User: How can an antibody grip a helical surface that mixes acidic, polar and greasy side chains? The target is the Xre family antitoxin component of a Roseibium toxin-antitoxin system, possibly just one domain of it.

Target sequence: MNFSDLEELWDTLTEARTRTRPEREQQILDKVEKFDSIHLLEDLLEQHFQTTSIKDISETDFDAATTLAWILIRRLRKSESGSVH

Starting antibody Fv: VH: DVQLQESGPSLVKPSQTLSLTCSVTGDSVRKNGGSWIRKFPGNRLEYMGYVSSRGRASYNPSLKSRISITRDTSKNQYYLDLNSVTTEDTATYYCANAPLKYWGQGTLVTVSA VL: DIVLTQSPATLSVTPGNSVSLSCRASQSIIFFLHWYQQKSHESPRLLIKYASTRLSGIPSRFRGRGRGTRFRLSINSVETEDFGMYFCQQSVSTNRTFGGGTKLEIK

Folding the sequences together gives this model.
């Protein structure tokens, strides 16, 4: 991930921190659903936190979980813009 | 309390398939994924891959052509199959839960003619 | 692959003194860096997750810090039970990778 990508990620996370936890959860779910990729989020959360639901993430782990989710969303966005099929 | 334990042969001949079992207690393989890691002589650790609670596997690209990680939800076990082994596959093999928090005791597998 | 480089390879210390172990990533891993201890004939033990969060039961003399590509594990007032191998591990990618380890040994 280059410096520009990290800066955009940081801006996204900073803006998200102005929202309530339920709003942050729903924003992520809406974005992942837009890419028809809920199964990827579930696998990611399971691998890191032993749950498939972002709503079940502990308060201690929530920042890590949301950071990973936004990394996934960025990859999906880039894959869509570069995809031919 | 979550416990994992590896079992399988301690000696495998070159070109054979290394097959290991991870038995899990205190957690459900149906609800949580599992991982395999190995430690070579010289203290180098290598993540081999994992299988999710839904049966989807992800592998270290360096092993992808010869590795299979599977599970049996009725026996509450994970499995590792590594095909076409060489002496370079000699290592201590560990299973762990998906976040790599709980590890088995490890089992030394020697690949020797 | 994300390469993690640990330094030094071996660190000799007298019990009671403090040490700092280094882990450097070949690209940013944000804060997805974890520290493990492995003593002889034992499995790896997770000490610190996400750069700085100690797991339950880990003594407060273990402190992790860092972000991006540079991470450190500090052990204040090393005790005899602390000797062994220390590994860093990144989880920002699905293909986890480990550092080469630092051996902490008695001086």
């Amino acid at each position: 991930m280059n410096f520009s990508d990290l800066e955009e990620l940081w801006d996204t996370l900073t803006e998200a921190r102005t929202r309530t936890r339920p709003e942050r959860e729903q924003q992520i779910l809406d974005k992942v659903e837009k890419f028809d990729s809920i199964h990827l989020l579930e696998d990611l959360l399971e691998q890191h936190f032993q749950t498939t639901s972002i709503k079940d993430i502990s308060e201690t782990d929530f920042d890590a979980a949301t950071t990973l989710a936004w990394i996934l969303i960025r990859r999906l966005r880039k894959s869509e813009s570069g995809s031919v099929h | 309390d979550v416990q994992l334990q590896e079992s399988g042969p301690s000696l495998v001949k070159p070109s054979q398939t290394l097959s290991l079992t991870c038995s899990v207690t205190g957690d459900s393989v149906r609800k949580n994924g599992g991982s395999w890691i190995r430690k070579f002589p010289g203290n180098r650790l290598e993540y081999m891959g994992y299988v999710s609670s839904r049966g989807r596997a992800s592998y270290n690209p360096s092993l992808k052509s010869r590795i299979s990680i599977t599970r049996d939800t009725s026996k509450n076990q994970y499995y590792l199959d590594l095909n076409s082994v060489t002496t370079e596959d000699t290592a201590t093999y560990y299973c762990a839960n998906a976040p790599l928090k709980y590890w088995g005791q490890g089992t030394l597998v020697t690949v020797s003619a | 692959d994300i390469v993690l480089t640990q330094s030094p390879a071996t660190l000799s210390v007298t019990p009671g003194n403090s040490v700092s172990l280094s882990c450097r990533a070949s690209q940013s891993i944000i804060f997805f860096l974890h520290w493990y201890q492995q003593k002889s004939h034992e499995s790896p033990r997770l000490l610190i997750k996400y750069a700085s969060t100690r797991l339950s039961g880990i003594p407060s003399r273990f402190r992790g810090r860092g972000r991006g590509t540079r991470f450190r594990l500090s052990i204040n007032s090393v005790e005899t039970e602390d000797f062994g191998m220390y590994f860093c591990q990144q989880s920002v990618s699905t293909n986890r990778t480990f550092g080469g380890g630092t051996k902490l040994e008695i001086k």

Reply: It has to offset the cost of stripping water from polar groups while fitting the nonpolar patches. Nothing here is measured: all structures and effects come from a structure prediction model. H: and L: mark the antibody's heavy and light chains, each numbered sequentially, and unprefixed residues are the target's.

User: The first step is H:Y50G+H:R56K+H:P99V+L:S28G. In CDR-H2, H:Y50 rests on Q47 and H:R56 forms a salt bridge with D43. H:P99 in CDR-H3 lies against H48 and Q50, and L:S28 in CDR-L1 against L6. In which direction does this push predicted binding?

Reply: Downward. The glycines and lysine hold no steady contact, and the valine keeps only Q50. Lost packing is a likely cause, though no single mutation can be blamed.

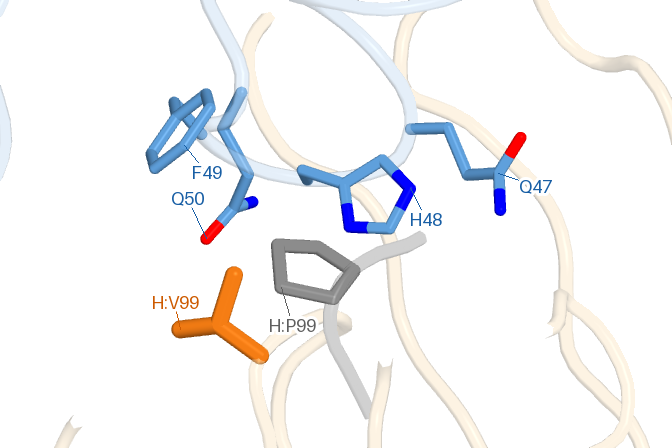
H:P99V beside Q47, H48, F49 and Q50, with the old side chain gray, the new one orange and target residues blue. Each close-up shows one of several predicted models, with close polar atoms joined by dashes; the text goes by what most predictions agree on, which may be fewer bonds.

User: Is H:R56L alone, replacing the arginine paired with D43, harmful or helpful?

Reply: Neither, apparently, in the model. Leucine only grazes D43, so that salt bridge seems dispensable, perhaps because water competes for both charges. The starting design stays.

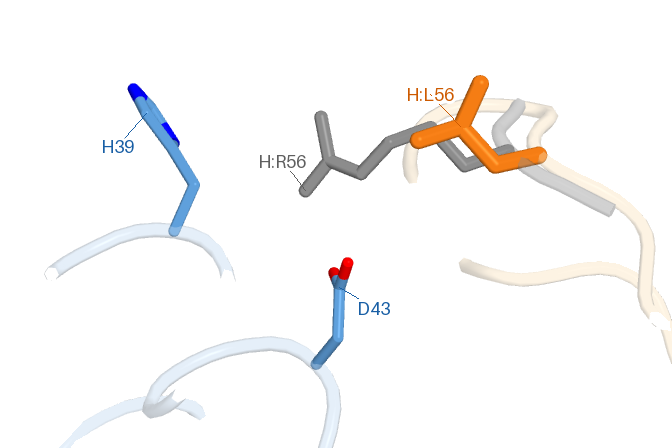
H:R56L with H39 and D43.

User: H:G33 in CDR-H1 hydrogen-bonds to E46 through its backbone. Would the H:G33D variant bind weaker than the best design so far, or stronger?

Reply: Much weaker, the model predicts. The aspartate settles against Q50, while H:S53 loses its backbone bond to E46 and H:R54 its salt bridge with E42. A carboxylate so near E46 probably brings both crowding and repulsion.

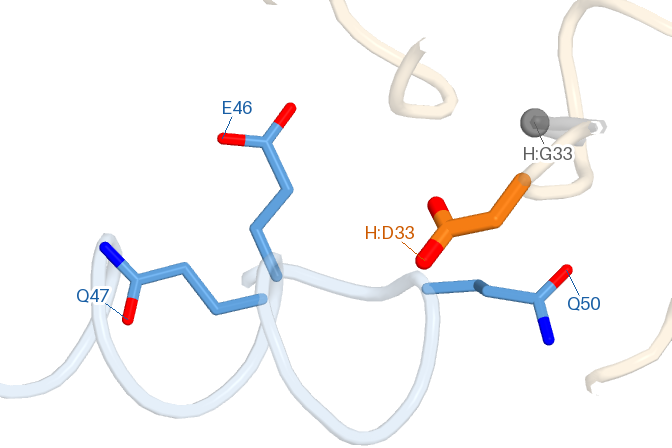
H:G33D with E46, Q47 and Q50, the old binder laid onto the new pose.

User: Next is H:S53D+L:F31Y+L:F32V+L:K49I. H:S53 hydrogen-bonds to E46, both CDR-L1 phenylalanines cover A64 and T67, L:F32 also reaches L68, and framework L:K49 pairs with D61. Which direction does predicted binding move?

Reply: Sharply downward. The model cannot place this variant reliably, so there are no contacts to read. An acid facing E46, a smaller hydrophobic group and a removed charge partner are all suspects.

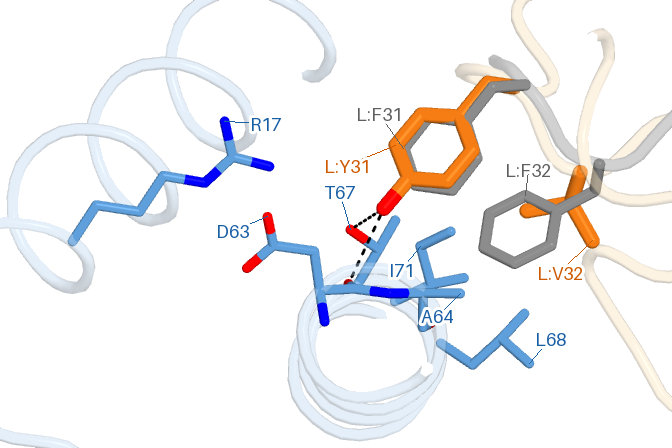
L:F31Y and L:F32V with R17, D63, A64, T67, L68 and I71.

User: L:V92 in CDR-L3 just brushes I71 and R75. In which direction does L:V92I push the prediction?

Reply: Upward, and it is carried forward. The isoleucine makes no steady target contact, so the contacts leave this gain unexplained.

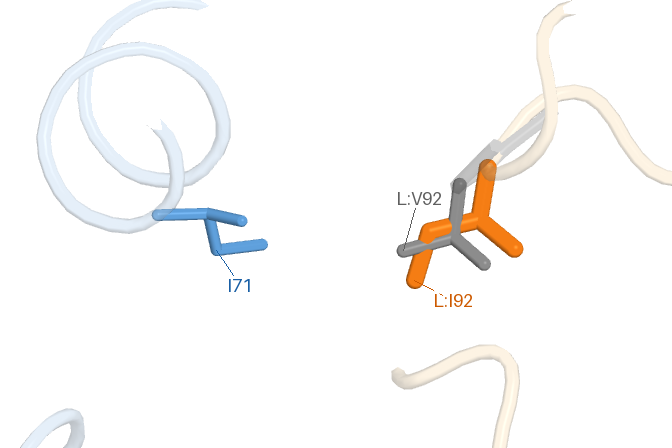
L:V92I with I71.

User: Take H:Y50E+H:R56D+H:P99A+L:I30L. The old residues touch, in order, Q47, D43, H48 with Q50, and L6. Harmful or helpful?

Reply: Very harmful, by the prediction. H:E50 hydrogen-bonds to Q47, but H:D56 sits close to the like charge of D43, and the alanine and leucine make only glancing contact. Since leucine is tolerated at H:56, repulsion may matter more than the lost bridge, though the other mutations could contribute.

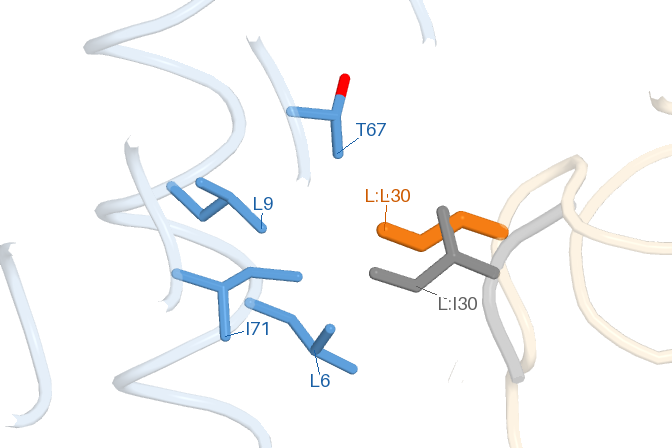
L:I30L with L6, L9, T67 and I71.

User: L:S91 in CDR-L3 makes a backbone hydrogen bond to H48. Would the L:S91R variant bind weaker or stronger?

Reply: Weaker, most likely, according to the model. The bond is lost, and the arginine only skims Q47, H48 and L68. It may fit poorly in this version of the loop, where L:R96 already sits by Q47.

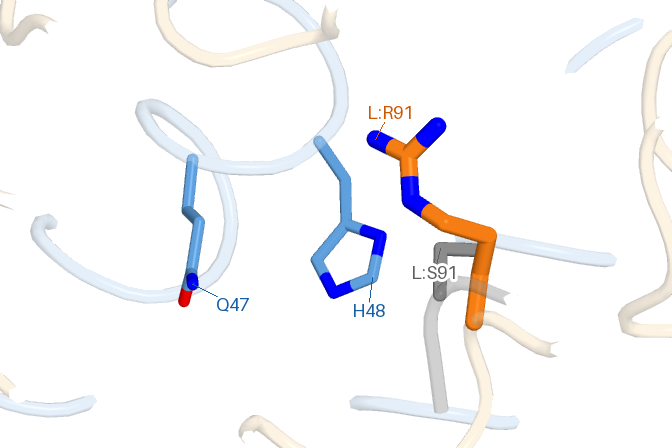
L:S91R with Q47 and H48.

User: L:F31 now packs against A64. Which direction does predicted binding move with L:F31Y alone?

Reply: Upward, giving a new best design so far. The ring stays on A64, and tyrosine adds hydrogen bonds to the D63 side chain and the backbone of D63 and A64. Its hydroxyl probably suits this polar edge, a benefit hidden when it came with other mutations.

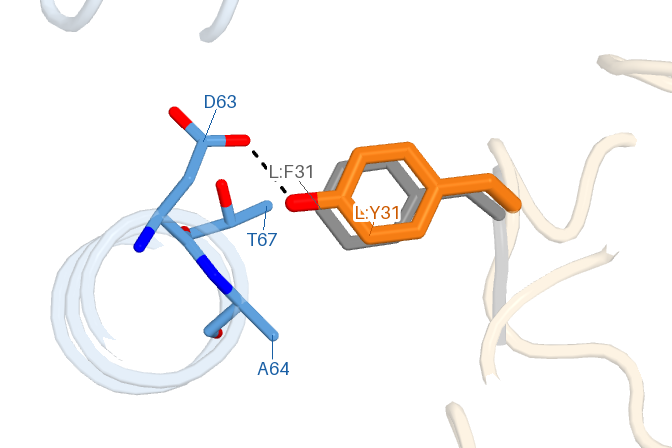
L:F31Y with D63, A64 and T67.

User: Now H:N32V+H:G33L+H:S53D+L:S91T. H:N32 leans on Q50, H:G33 and H:S53 hydrogen-bond to E46, and L:S91 to H48. In which direction does this push modelled binding?

Reply: Downward, and the pose shifts. Threonine keeps the H48 bond and leucine meets Q50, but valine hardly reaches Q50 and aspartate hardly reaches E46. H:R54 swaps E42 for E46. Added bulk and negative charge around E46 may displace the heavy chain.

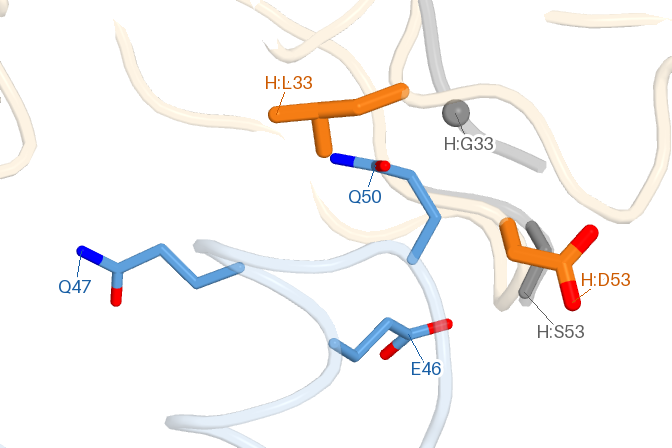
H:G33L and H:S53D with E46, Q47 and Q50, the old binder laid onto the new pose.

User: What about H:Y50D+H:S53A+L:Y31V+L:Y50R? H:Y50 sits on Q47, H:S53 bonds to E46, L:Y31 bonds to D63 and A64, and L:Y50 in CDR-L2 covers F49 and A64. Harmful or helpful?

Reply: Severely harmful, it appears, with no trustworthy predicted pose. Stripping aromatic rings and hydroxyls from both chains at once plausibly leaves too little to anchor them.

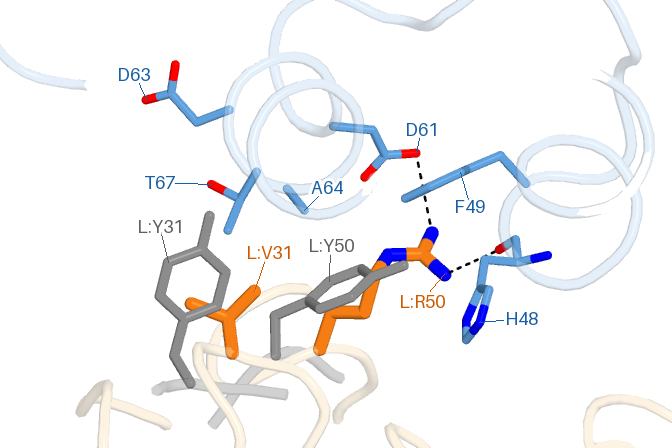
L:Y50R and L:Y31V with H48, F49, D61, D63, A64 and T67.

User: In H:Y50H+H:S53R+H:A98L+L:I30L, H:Y50 and H:A98 start on Q47, H:S53 on E46 and L:I30 on L6. Would this variant bind weaker or stronger?

Reply: Weaker, the model suggests. Histidine keeps Q47, arginine forms a salt bridge with E46, and H:L98 packs on E46 and Q47 and bonds to Q50. But L:L30 makes only faint contact, and L:Q27 and L:S28 let go of M1 and L6. The light chain's losses may outweigh the heavy chain's gains.

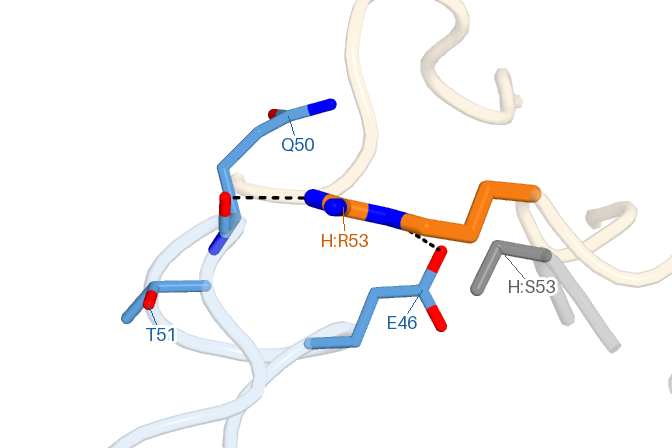
H:S53R with E46, Q50 and T51.

User: L:Y31D replaces the tyrosine that bonds to D63 and rests on A64. Which direction does predicted binding move?

Reply: Downward. Aspartate holds no steady contact. It is probably too short to cover A64, and it offers D63 a like charge in place of a hydrogen-bond donor.

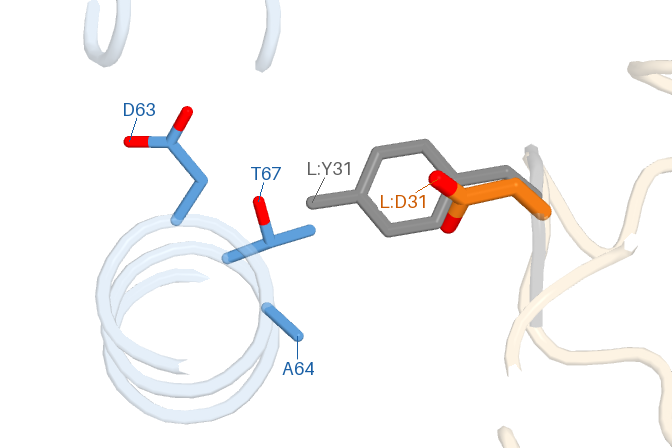
L:Y31D with D63, A64 and T67.

User: Consider H:K31R+L:Y50N+L:S91R+L:R96P. H:K31 grazes E46, L:Y50 covers F49 and A64, L:S91 bonds to H48, and L:R96 lies against Q47. In which direction does this push the prediction?

Reply: Upward, and all four are carried forward. L:R91 now keeps the backbone bond to H48 and adds a bond to the Q47 backbone. The other new residues touch little or nothing. H:Y50 gains packing on D43 and a bond to E46, while H:G33 loses its E46 bond. Removing L:R96 may make room for an arginine that hurts on its own, but nothing isolates that explanation.

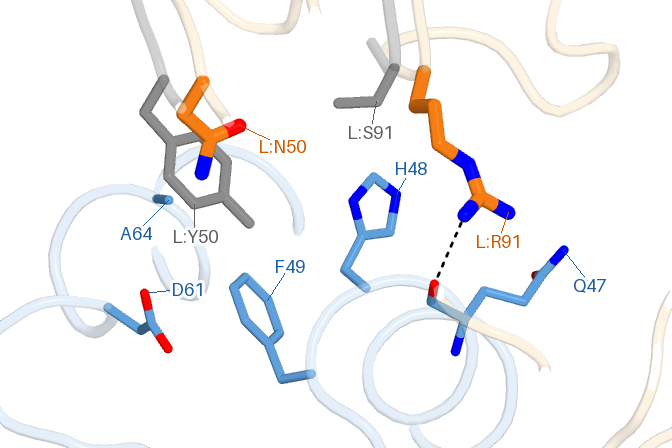
L:S91R and L:Y50N with Q47, H48, F49, D61 and A64.

User: Then H:Y50S+L:S28V+L:I30Y+L:N50I. H:Y50 spans D43, E46 and Q47, L:S28 holds M1 and L6, L:I30 packs on L6 and W10, and L:N50 brushes A64. Harmful or helpful?

Reply: Harmful, apparently, in the model. H:S50 loses steady contact, valine trades L6 for F3 while keeping M1, tyrosine trades W10 for T67, and L:I50 still only brushes A64. Losing the heavy-chain tyrosine is a plausible cause, though not separable from the rest.

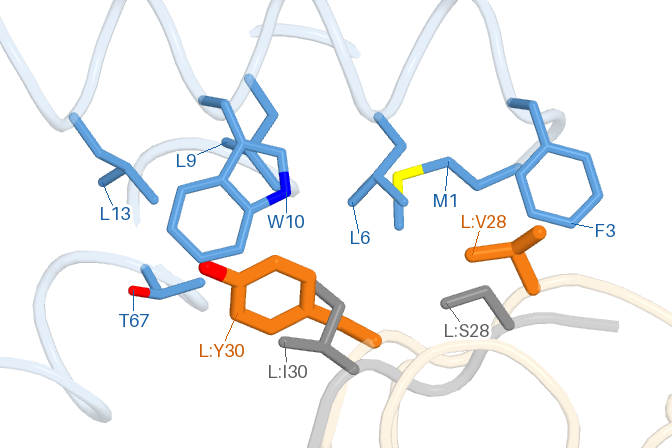
L:I30Y and L:S28V with M1, F3, L6, L9, W10, L13 and T67.

User: In H:N32Y+H:S52R+H:P99Q+L:S28Y, H:N32 starts bonded to Q50, H:S52 skims D43 and E46, H:P99 rests on Q47, H48 and Q50, and L:S28 holds M1 and L6. Would this variant bind weaker or stronger?

Reply: Far weaker, by the prediction. Arginine bridges to D43, and glutamine bonds to Q50 and the backbone of E46 and Q47. Yet the new tyrosines only pack, dropping the bonds to Q50 and M1, and H:Y50 loses D43 and E46. The larger side chains may disrupt a better existing fit.

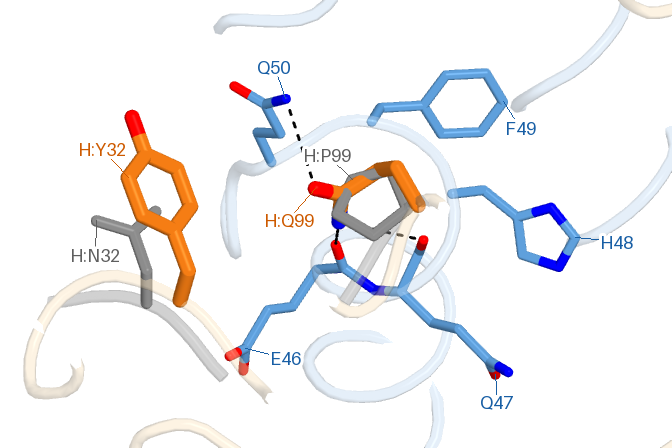
H:P99Q and H:N32Y with E46, Q47, H48, F49 and Q50.

User: Next comes H:G33D+H:Y50K+H:N97I+L:Y31L. H:G33 and H:N97 lightly touch E46 and Q50 respectively, H:Y50 spans D43, E46 and Q47, and L:Y31 bonds to D63 and A64. Which direction does predicted binding move?

Reply: Steeply downward, with a shifted pose. Aspartate again goes to Q50, lysine scarcely reaches Q47, and isoleucine has no steady partner. Leucine packs on W10 and A64 without the tyrosine's hydrogen bonds. H:G33D is damaging alone, so it probably contributes here.

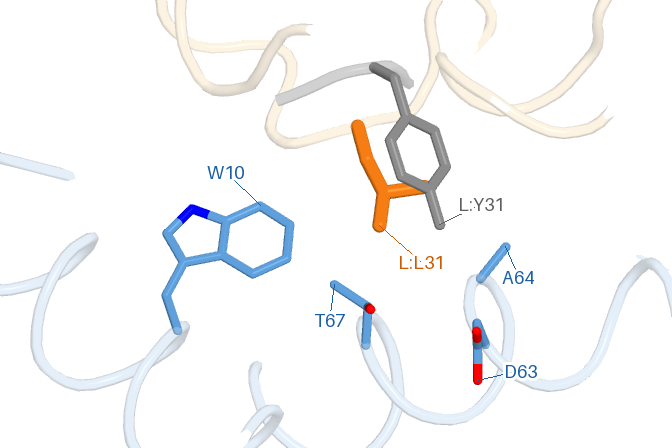
L:Y31L with W10, D63, A64 and T67.

User: L:I30 packs on L6 and W10. In which direction does L:I30M push modelled binding?

Reply: Nowhere; it stays about level, and the isoleucine is kept. Methionine holds L6 and exchanges W10 for L9 and T67, apparently an even trade on this greasy patch.

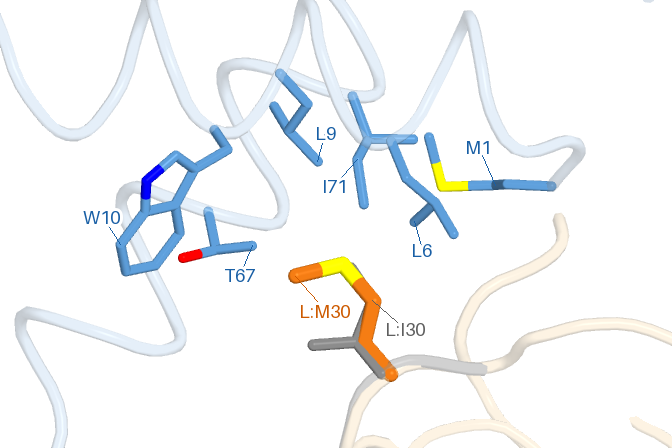
L:I30M with M1, L6, L9, W10, T67 and I71.

User: And H:R54E+H:R56D+H:N97D+L:I92V? H:R54 pairs with E42, H:R56 pairs with D43 and lies on H39, and H:N97 grazes Q50. L:I92 now packs on M1 and I71, with a backbone bond to R75. Harmful or helpful?

Reply: Strongly harmful in the model, which finds no dependable pose. New carboxylates facing an acidic helix would likely be repelled, and the valine also reverses an earlier gain.

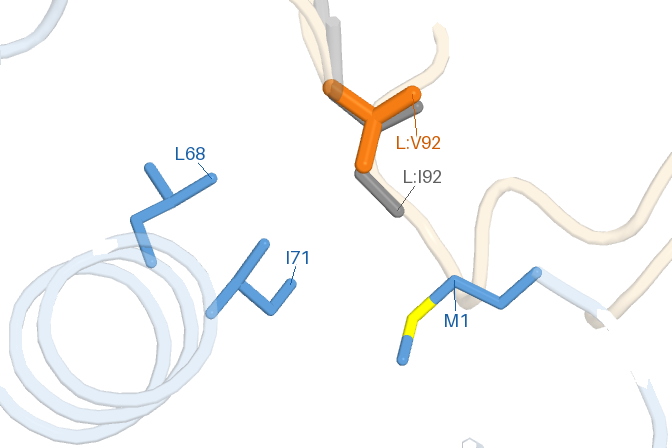
L:I92V with M1, L68 and I71, the variant laid onto the earlier design's pose.

User: Which design comes out best overall?

Reply: The one carrying H:K31R+L:F31Y+L:Y50N+L:S91R+L:V92I+L:R96P. Its predicted binding is far better than the start's, and its modelled interface is confident.

Final sequence: VH: DVQLQESGPSLVKPSQTLSLTCSVTGDSVRRNGGSWIRKFPGNRLEYMGYVSSRGRASYNPSLKSRISITRDTSKNQYYLDLNSVTTEDTATYYCANAPLKYWGQGTLVTVSA VL: DIVLTQSPATLSVTPGNSVSLSCRASQSIIYFLHWYQQKSHESPRLLIKNASTRLSGIPSRFRGRGRGTRFRLSINSVETEDFGMYFCQQRISTNPTFGGGTKLEIK

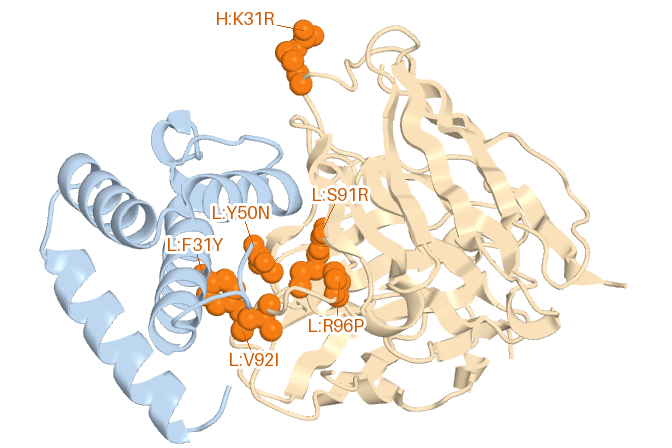
The whole final complex, with the target pale blue, the binder pale orange and side chains that differ from the start as orange spheres.

User: So what does this target want from a binder?

Reply: Along the helix bearing E42, D43, E46 and Q47, the predictions favor hydrogen-bond donors and positive charge: tyrosine at H:50, serine at H:53 and arginine at H:54, with arginine or leucine at H:56. They favor glycine at H:33, and keep H:N32 and H:P99 against Q50. Most of these preferences rest on combined mutations, so they are tentative.

On the light chain, the best-supported choices are tyrosine at L:31, offering a ring to A64 and a donor to D63, and isoleucine at L:92. Isoleucine or methionine suits L:30 beside L6. L:F32 covers A64, T67 and L68, L:S28 holds M1, and L:K49 pairs with D61. Arginine at L:91 is favored only in the combination that includes L:R96P.

The predictions argue against acids facing the target's carboxylates, against giving up the tyrosines at H:50 and L:31, and against adding bulky residues for new contacts at the expense of existing ones.